Student: The target is the bacterial epoxide hydrolase EphG: MSADTPLAIAQSFLKAMEPLDYDTALKLVAPDCTYINPPPIGAVTGPAGIRAVLEPFFAPTLENEFRILRAAVSGDVVCLERLDRHKLADKWVELPVTGIFEIHDGLITYWRDYFDAATILNQWPRG
The starting minibinder is: MSVQDMTEEELRALADRIRGSNPTLYGMLLAVLADGDEDLERRIADADDDELAEMFEEKLAEIRAARAQ

Folding the sequences together gives this model.
């Protein structure tokens, strides 16, 4: 296969996570990848660290839609403005996210998301 | 409705809903309620489920007291 661009790698990672396919998604992640979220999550390392963050968060989620609104690429750095949509049993909840990815040798080595946690909490089912 | 405007009863209902099903989101709820309290944010990052529940009760008591003013 011809070399995938940094954008294509980031898109493939998100696409794999739509059906919660951790095995496929995490093959695109470097062992030393830094994954950063706003507090209290903070920074974790590598595929195991990423899984430890995502699995609890997506535990009630049936599927995701990671809708890319805008993309900007500068060398190995990919910036994606997204609307992340998560299907819960009764409804979809939505979170605007801006993410920065950095890709080296076909693997994600840096992933940082910026978002407002109150936005998704305000939508979360209460009972 | 914004988390910041929820009653104590509404906050308990939300917390009860997510504590068992989404531990990451439970921590995030506490961080939103912490509203920039760096000491509380550090405690949240290192807390187990029981510690998070204790922090939640502490925060509700603070909110209750502040609203009584």
């Amino acid at each position: 296969m011809s070399a995938d661009t940094p954008l294509a790698i980031a898109q493939s990672f998100l696409k794999a996570m739509e059906p919660l396919d951790y095995d496929t998604a995490l093959k695109l992640v470097a062992p030393d990848c830094t994954y950063i979220n706003p507090p209290p999550i903070g920074a974790v390392t590598g595929p195991a660290g990423i899984r430890a963050v995502l699995e609890p968060f997506f535990a009630p989620t049936l599927e995701n839609e990671f809708r890319i609104l805008r993309a900007a690429v500068s060398g190995d750095v990919v910036c994606l403005e997204r609307l992340d949509r998560h299907k819960l049993a009764d409804k979809w909840v939505e979170l605007p996210v801006t993410g920065i990815f950095e890709i080296h040798d076909g693997l994600i080595t840096y992933w940082r998301d910026y978002f407002d946690a109150a936005t998704i909490l305000n939508q979360w089912p209460r009972g | 409705m914004s988390v910041q405007d929820m009653t104590e009863e509404e906050l308990r209902a939300l917390a009860d809903r997510i504590r068992g099903s989404n531990p990451t989101l439970y921590g995030m709820l506490l961080a939103v309620l912490a509203d920039g309290d760096e000491d509380l944010e550090r405690r949240i990052a290192d807390a187990d489920d029981d510690e998070l529940a204790e922090m939640f009760e502490e925060k509700l008591a603070e909110i209750r007291a502040a609203r009584a003013q």
How does it sit?

Tutor: Its second helix lays Thr24, Leu25, Met28, Leu29 and Val32 against a largely nonpolar target surface that includes Ile41, Phe57, Ala117, Leu121 and Trp124. The first helix and the opening loop cover the target's tail around Trp124 and Arg126, while binder Asn22 hydrogen-bonds to the backbone of target Phe57. All structures and binding effects here are model predictions, so experiments might show otherwise.

Student: What does Leu14→Val do in the binder's first helix?

Tutor: It is predicted to be damaging. Leu14 rests against target Trp124 and Arg126, whereas the mutant cannot be placed reliably. Valine is shorter and less suited to a helix, and either could matter. The starting design remains the current lead.

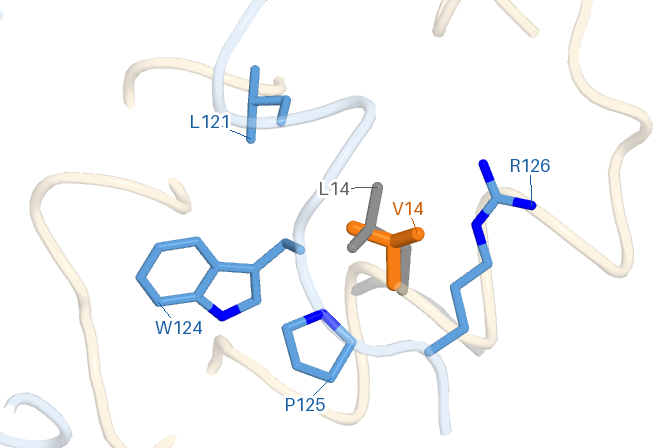
Leu14→Val near target Trp124 and Arg126, with the old side chain gray, the new one orange and target residues blue. These views use one predicted model apiece and draw its polar contacts as dashes; the discussion ignores those that don't recur across predictions.

Student: And Leu14→Phe/Leu25→Met?

Tutor: This mutant ranks higher and becomes the current lead. Phe14 keeps the leucine's partners and adds target Leu121. Met25 holds on to target Leu121 and Trp124 and reaches Phe57. Binder Met1 also gains a backbone hydrogen bond to Arg126, while Ile18 loosens from Trp124. A broad ring and a flexible chain may fill this surface better, but their contributions cannot be separated.

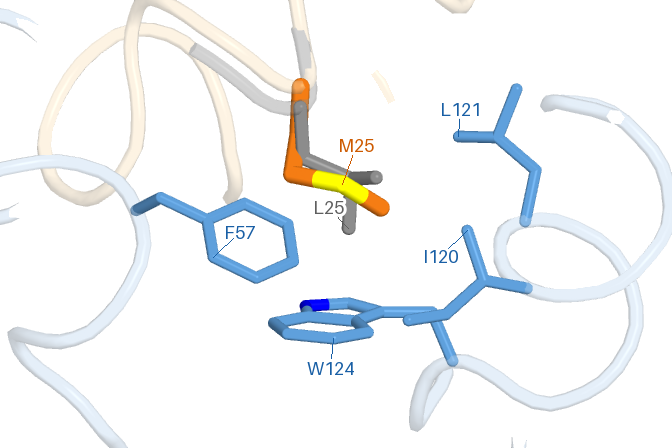
Leu25→Met among target Phe57, Leu121 and Trp124.

Student: What about Arg17→Ser in the first helix?

Tutor: Predicted binding is improved, so the serine is carried forward. Arg17 lies against target Arg126 and Gly127, which Ser17 only grazes. Less contact does not explain a gain, though removing a positive charge beside the target's arginine might.

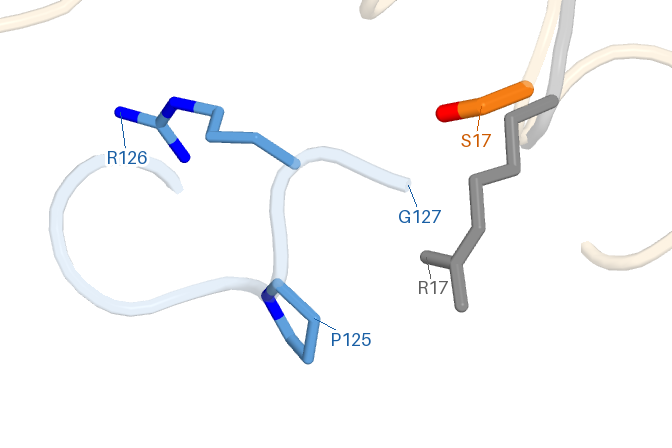
Arg17→Ser beside target Pro125, Arg126 and Gly127.

Student: How does Asn22→His fare, in the loop before the second helix?

Tutor: The calculation favors it, and it joins the current lead. By this stage Asn22 only brushes the target. His22 hydrogen-bonds to the backbone of target Phe57 and nestles against Phe57, Pro60 and Trp124, while binder Met25 shifts from Phe57 to Ile120. Histidine probably suits the spot by offering both a polar nitrogen and a flat ring.

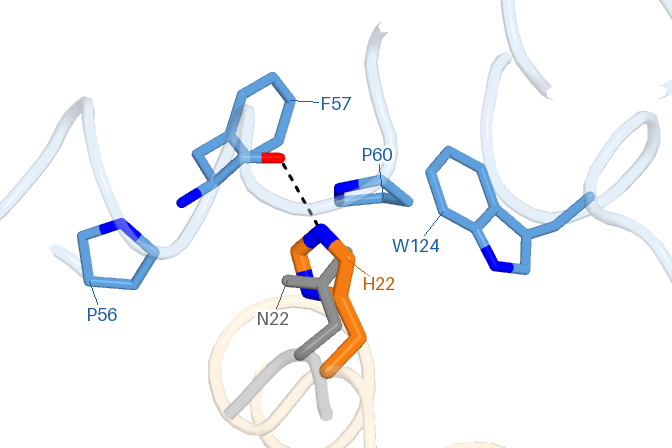
Asn22→His near target Phe57, Pro60 and Trp124.

Student: Suppose we add Ile18→Val/Ala45→Phe.

Tutor: That is predicted to be very harmful. Position 18 hardly reaches target Trp124 with either residue. In the third helix, Phe45 adds target Ile41 to the alanine's contact with Pro40, and binder Glu41 meets Pro39. However, Met25 loses target Ile120 and Leu29 loses Leu121. The ring may lever the binder away from that patch, or the valine may weaken its fold. Both edits are dropped.

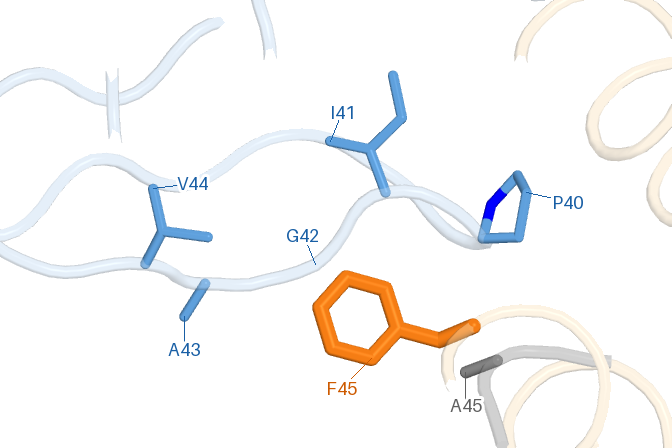
Ala45→Phe beside target Pro40 and Ile41.

Student: What happens with Leu29→Lys in the second helix?

Tutor: It ranks far lower. Leu29 sits against target Leu121, and with lysine no dependable binding arrangement emerges. The likely cost is putting a charge where two nonpolar side chains shield each other from water.

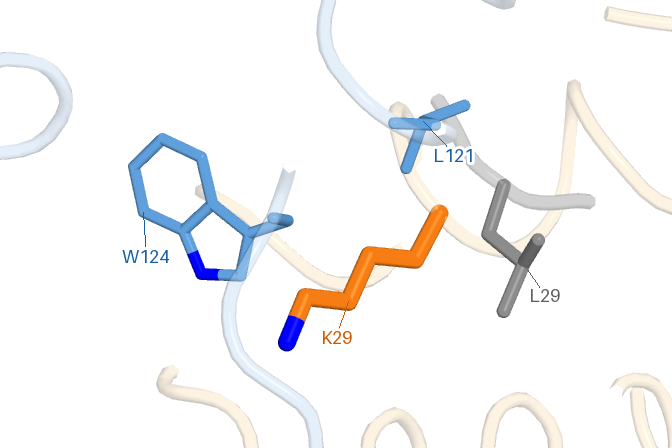
Leu29→Lys, overlaid on the earlier design's pose, near target Leu121 and Trp124.

Student: And its neighbor, Met28→Arg?

Tutor: The calculation strongly disfavors it. Met28 touches target Ala117, while the mutant's position on the target is uncertain. Arginine's large charged tip probably finds neither room nor a partner in these nonpolar surroundings.

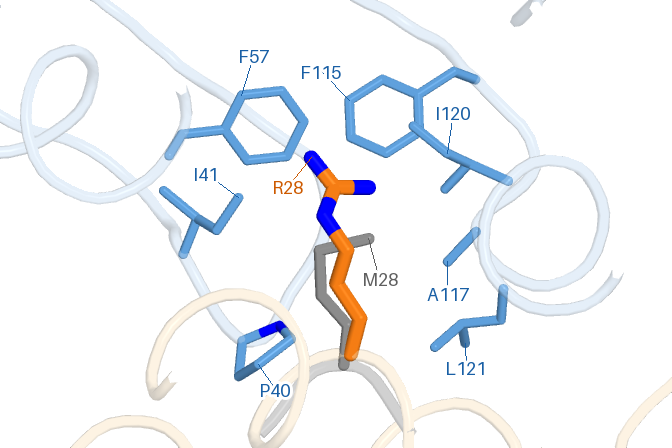
Met28→Arg, overlaid on the earlier design's pose, among target Phe57, Phe115 and Ala117.

Student: Farther along that helix, what does Val32→Phe do?

Tutor: It is predicted to be tolerated, with no clear gain, so valine stays. Val32 covers target Ala117, Ala118 and Leu121, and the ring keeps Ala118 and Leu121 but gives up Ala117. There seems to be room here, without a reward for filling it.

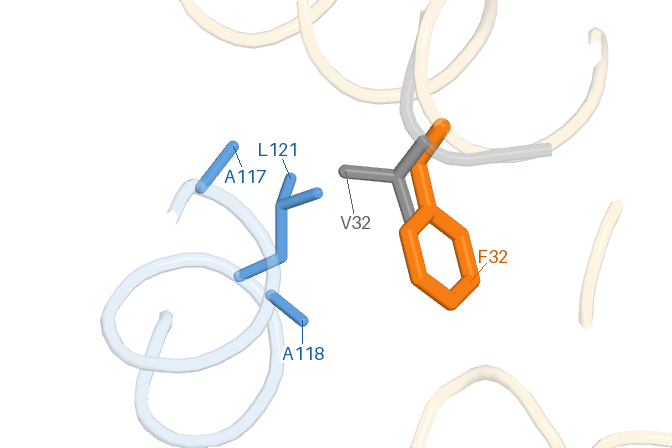
Val32→Phe against target Ala117, Ala118 and Leu121.

Student: How about Met28→Leu/Ala45→Phe?

Tutor: Predicted binding is reduced. Leu28 meets target Ala117 just as methionine does, but Phe45 trades alanine's snug contact with target Pro40 for glancing ones with Pro40, Ile41 and Gly42. Both mutants carrying Phe45 rank lower, which casts suspicion on it, although neither isolates it.

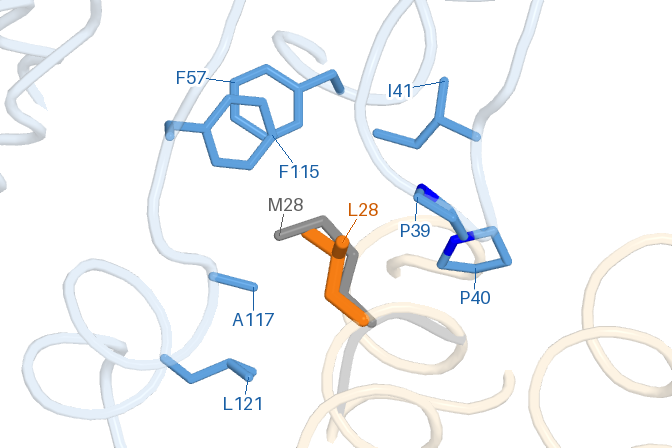
Met28→Leu among target Ile41, Phe57, Phe115 and Ala117.

Student: What comes of Phe14→Asp/Met25→Gln/Ile44→Arg?

Tutor: Together they are predicted to be severely damaging, and no convincing complex forms. In the current lead, Phe14 and Met25 share target Leu121 and Trp124, and binder Ile44 rests on Pro40. Each edit puts a polar or charged group in place of a nonpolar one, a plausible cause, though the blame cannot be divided.

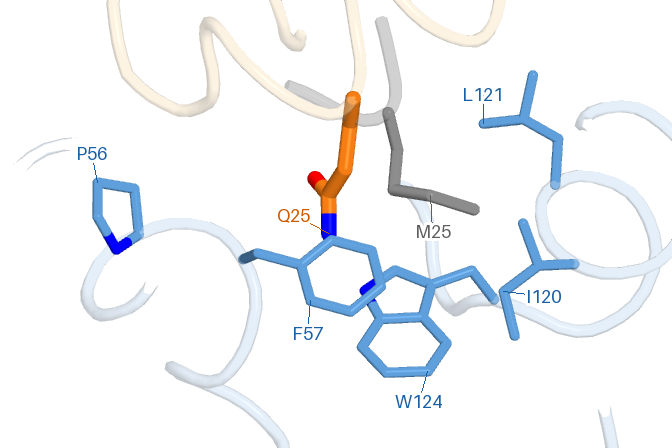
Met25→Gln near target Ile120, Leu121 and Trp124.

Student: And Thr24→Ile, early in the second helix?

Tutor: Predicted binding is essentially unchanged, and threonine is retained. Ile24 keeps the contacts with target Ile41 and Phe57 and adds Val53 and Pro56. Touching more of the target does not necessarily lift a design's rank.

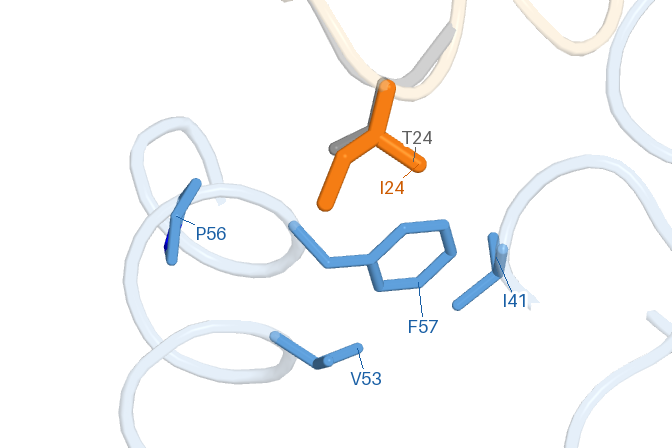
Thr24→Ile among target Ile41, Val53, Pro56 and Phe57.

Student: What does Met25→Trp do?

Tutor: It ranks much lower. Trp25 keeps methionine's contacts with target Ile120, Leu121 and Trp124, adds Phe57 and Pro60, and hydrogen-bonds to the Phe57 backbone. Binder Thr24 and Met28 gain contacts too. But His22 loses its own hydrogen bond to that backbone, along with its packing against Phe57 and Trp124. The bulky ring appears to displace a useful neighbor.

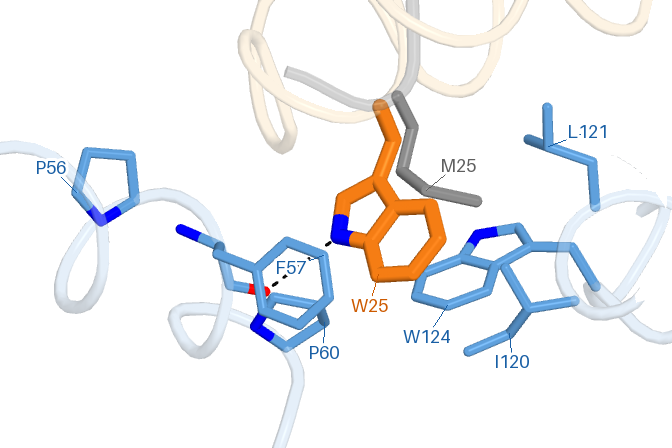
Met25→Trp among target Phe57, Pro60, Leu121 and Trp124.

Student: What about Val3→Ile/Ala31→Thr/Met55→Leu?

Tutor: The set is predicted to be advantageous and becomes the current lead. In the opening loop, Ile3 preserves valine's contact with target Leu121 and its backbone hydrogen bond to Asn122. In the second helix, Thr31 settles on target Pro39 and Pro40, which alanine scarcely reaches. Position 55, in the fourth helix, has no lasting target contact either way. Thr31 makes the visible difference, but the gain belongs to the group.

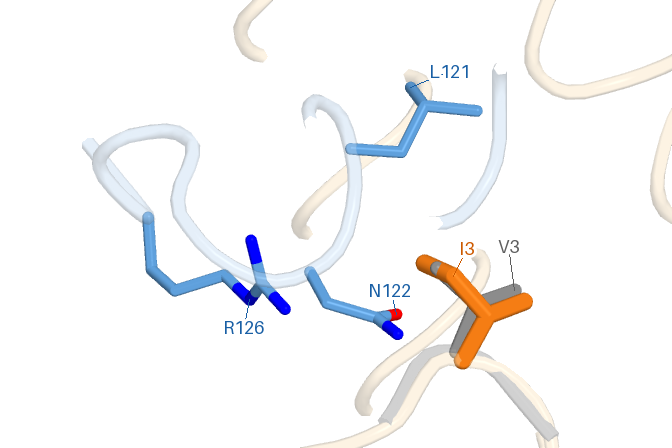
Val3→Ile beside target Leu121, Asn122 and Arg126.

Student: Suppose we restore some starting residues with Ser17→Arg/His22→Asn/Met25→Leu.

Tutor: Predicted binding is greatly reduced. Arg17 lies more closely against target Arg126 and Gly127 than serine does, and hydrogen-bonds to the backbone of Pro125 and Arg126. Asn22 keeps the hold on target Phe57 but lacks histidine's contacts with Pro60 and Trp124. Leu25 has the same partners as methionine. The result agrees with the earlier separate gains from Ser17 and His22, and the new hydrogen bonds do not rescue it.

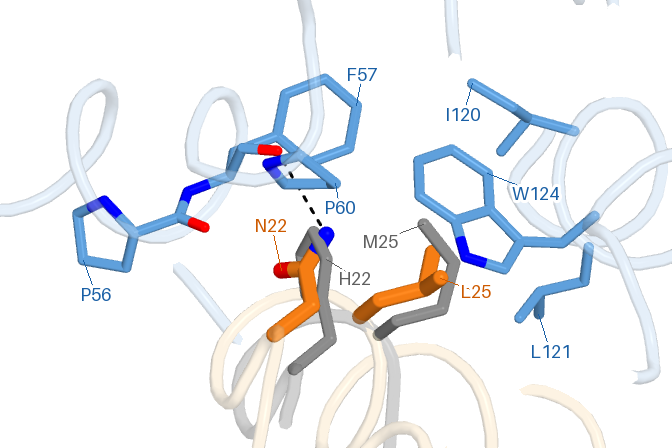
His22→Asn/Met25→Leu near target Phe57, Pro60, Leu121 and Trp124.

Student: And Met1→Gln at the start of the chain?

Tutor: It is predicted to be harmless but no real help, so methionine stays. Both residues hydrogen-bond to target Arg126 through the backbone, which is presumably why the side chain matters little.

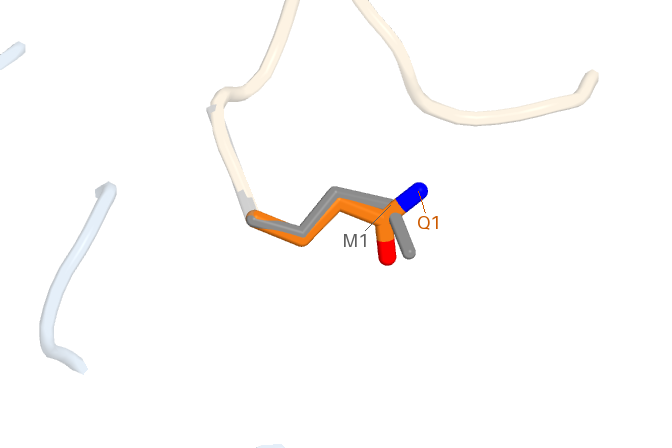
Met1→Gln, with no target residue close enough to be drawn.

Student: How does Phe14→Met fare?

Tutor: It is heavily disfavored by the calculation. Phe14 presses against target Leu121, Trp124 and Arg126, while Met14 only skims Leu121 and Arg126. Binder Met1 also loses its hydrogen bond to Arg126. Nonpolar character alone seems insufficient, and the ring's breadth and rigidity probably help it hold the target's tail.

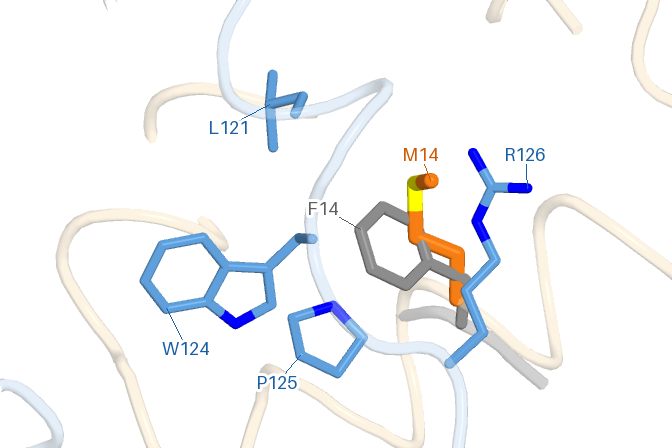
Phe14→Met near target Leu121, Trp124 and Arg126.

Student: What about His22→Leu/Pro23→Arg/Met25→Trp?

Tutor: This mutant ranks far lower and has no trustworthy placement. Leucine's side chain cannot make His22's hydrogen bond to target Phe57. Pro23 has no steady target contact, but may shape the start of the second helix. Trp25, replacing the methionine against target Leu121 and Trp124, is already predicted to be damaging alone, so the roles of the other edits are unclear.

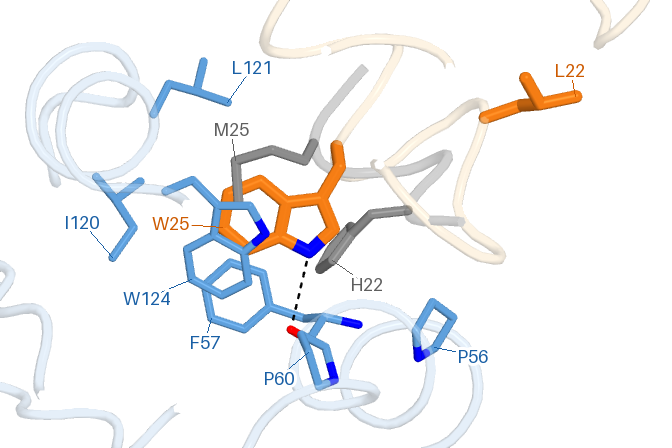
His22→Leu/Met25→Trp near target Phe57, Pro60 and Trp124.

Student: Which design comes out best overall?

Tutor: The current lead, carrying Val3→Ile/Leu14→Phe/Arg17→Ser/Asn22→His/Leu25→Met/Ala31→Thr/Met55→Leu. It ranks far above the start, and its interface is predicted with confidence.
Its sequence is: MSIQDMTEEELRAFADSIRGSHPTMYGMLLTVLADGDEDLERRIADADDDELAELFEEKLAEIRAARAQ

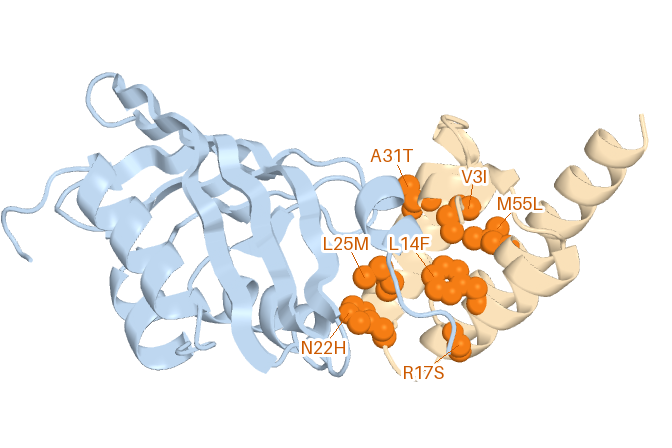
The whole final complex, with the target pale blue, the binder pale orange and side chains that differ from the start as orange spheres.

Student: So what does this target want from a binder?

Tutor: The predictions favor nonpolar cover over target Leu121, Trp124 and Ala117. On the binder, that means a broad ring at 14, a moderately sized chain such as methionine at 25, and nonpolar residues at 28, 29 and 32. At 22 they favor histidine, which combines a hydrogen bond to the target's Phe57 backbone with ring packing, and at 17 serine over arginine. Binder positions 1 and 3 add backbone hydrogen bonds, while Thr31 and Ala45 meet target Pro40. Positions 1, 24 and 32 allow some variation.

They argue against charges at 28 or 29, valine or methionine at 14, tryptophan at 25 and, less certainly, phenylalanine at 45. They also warn against adding contacts that come at the expense of a well-placed neighbor.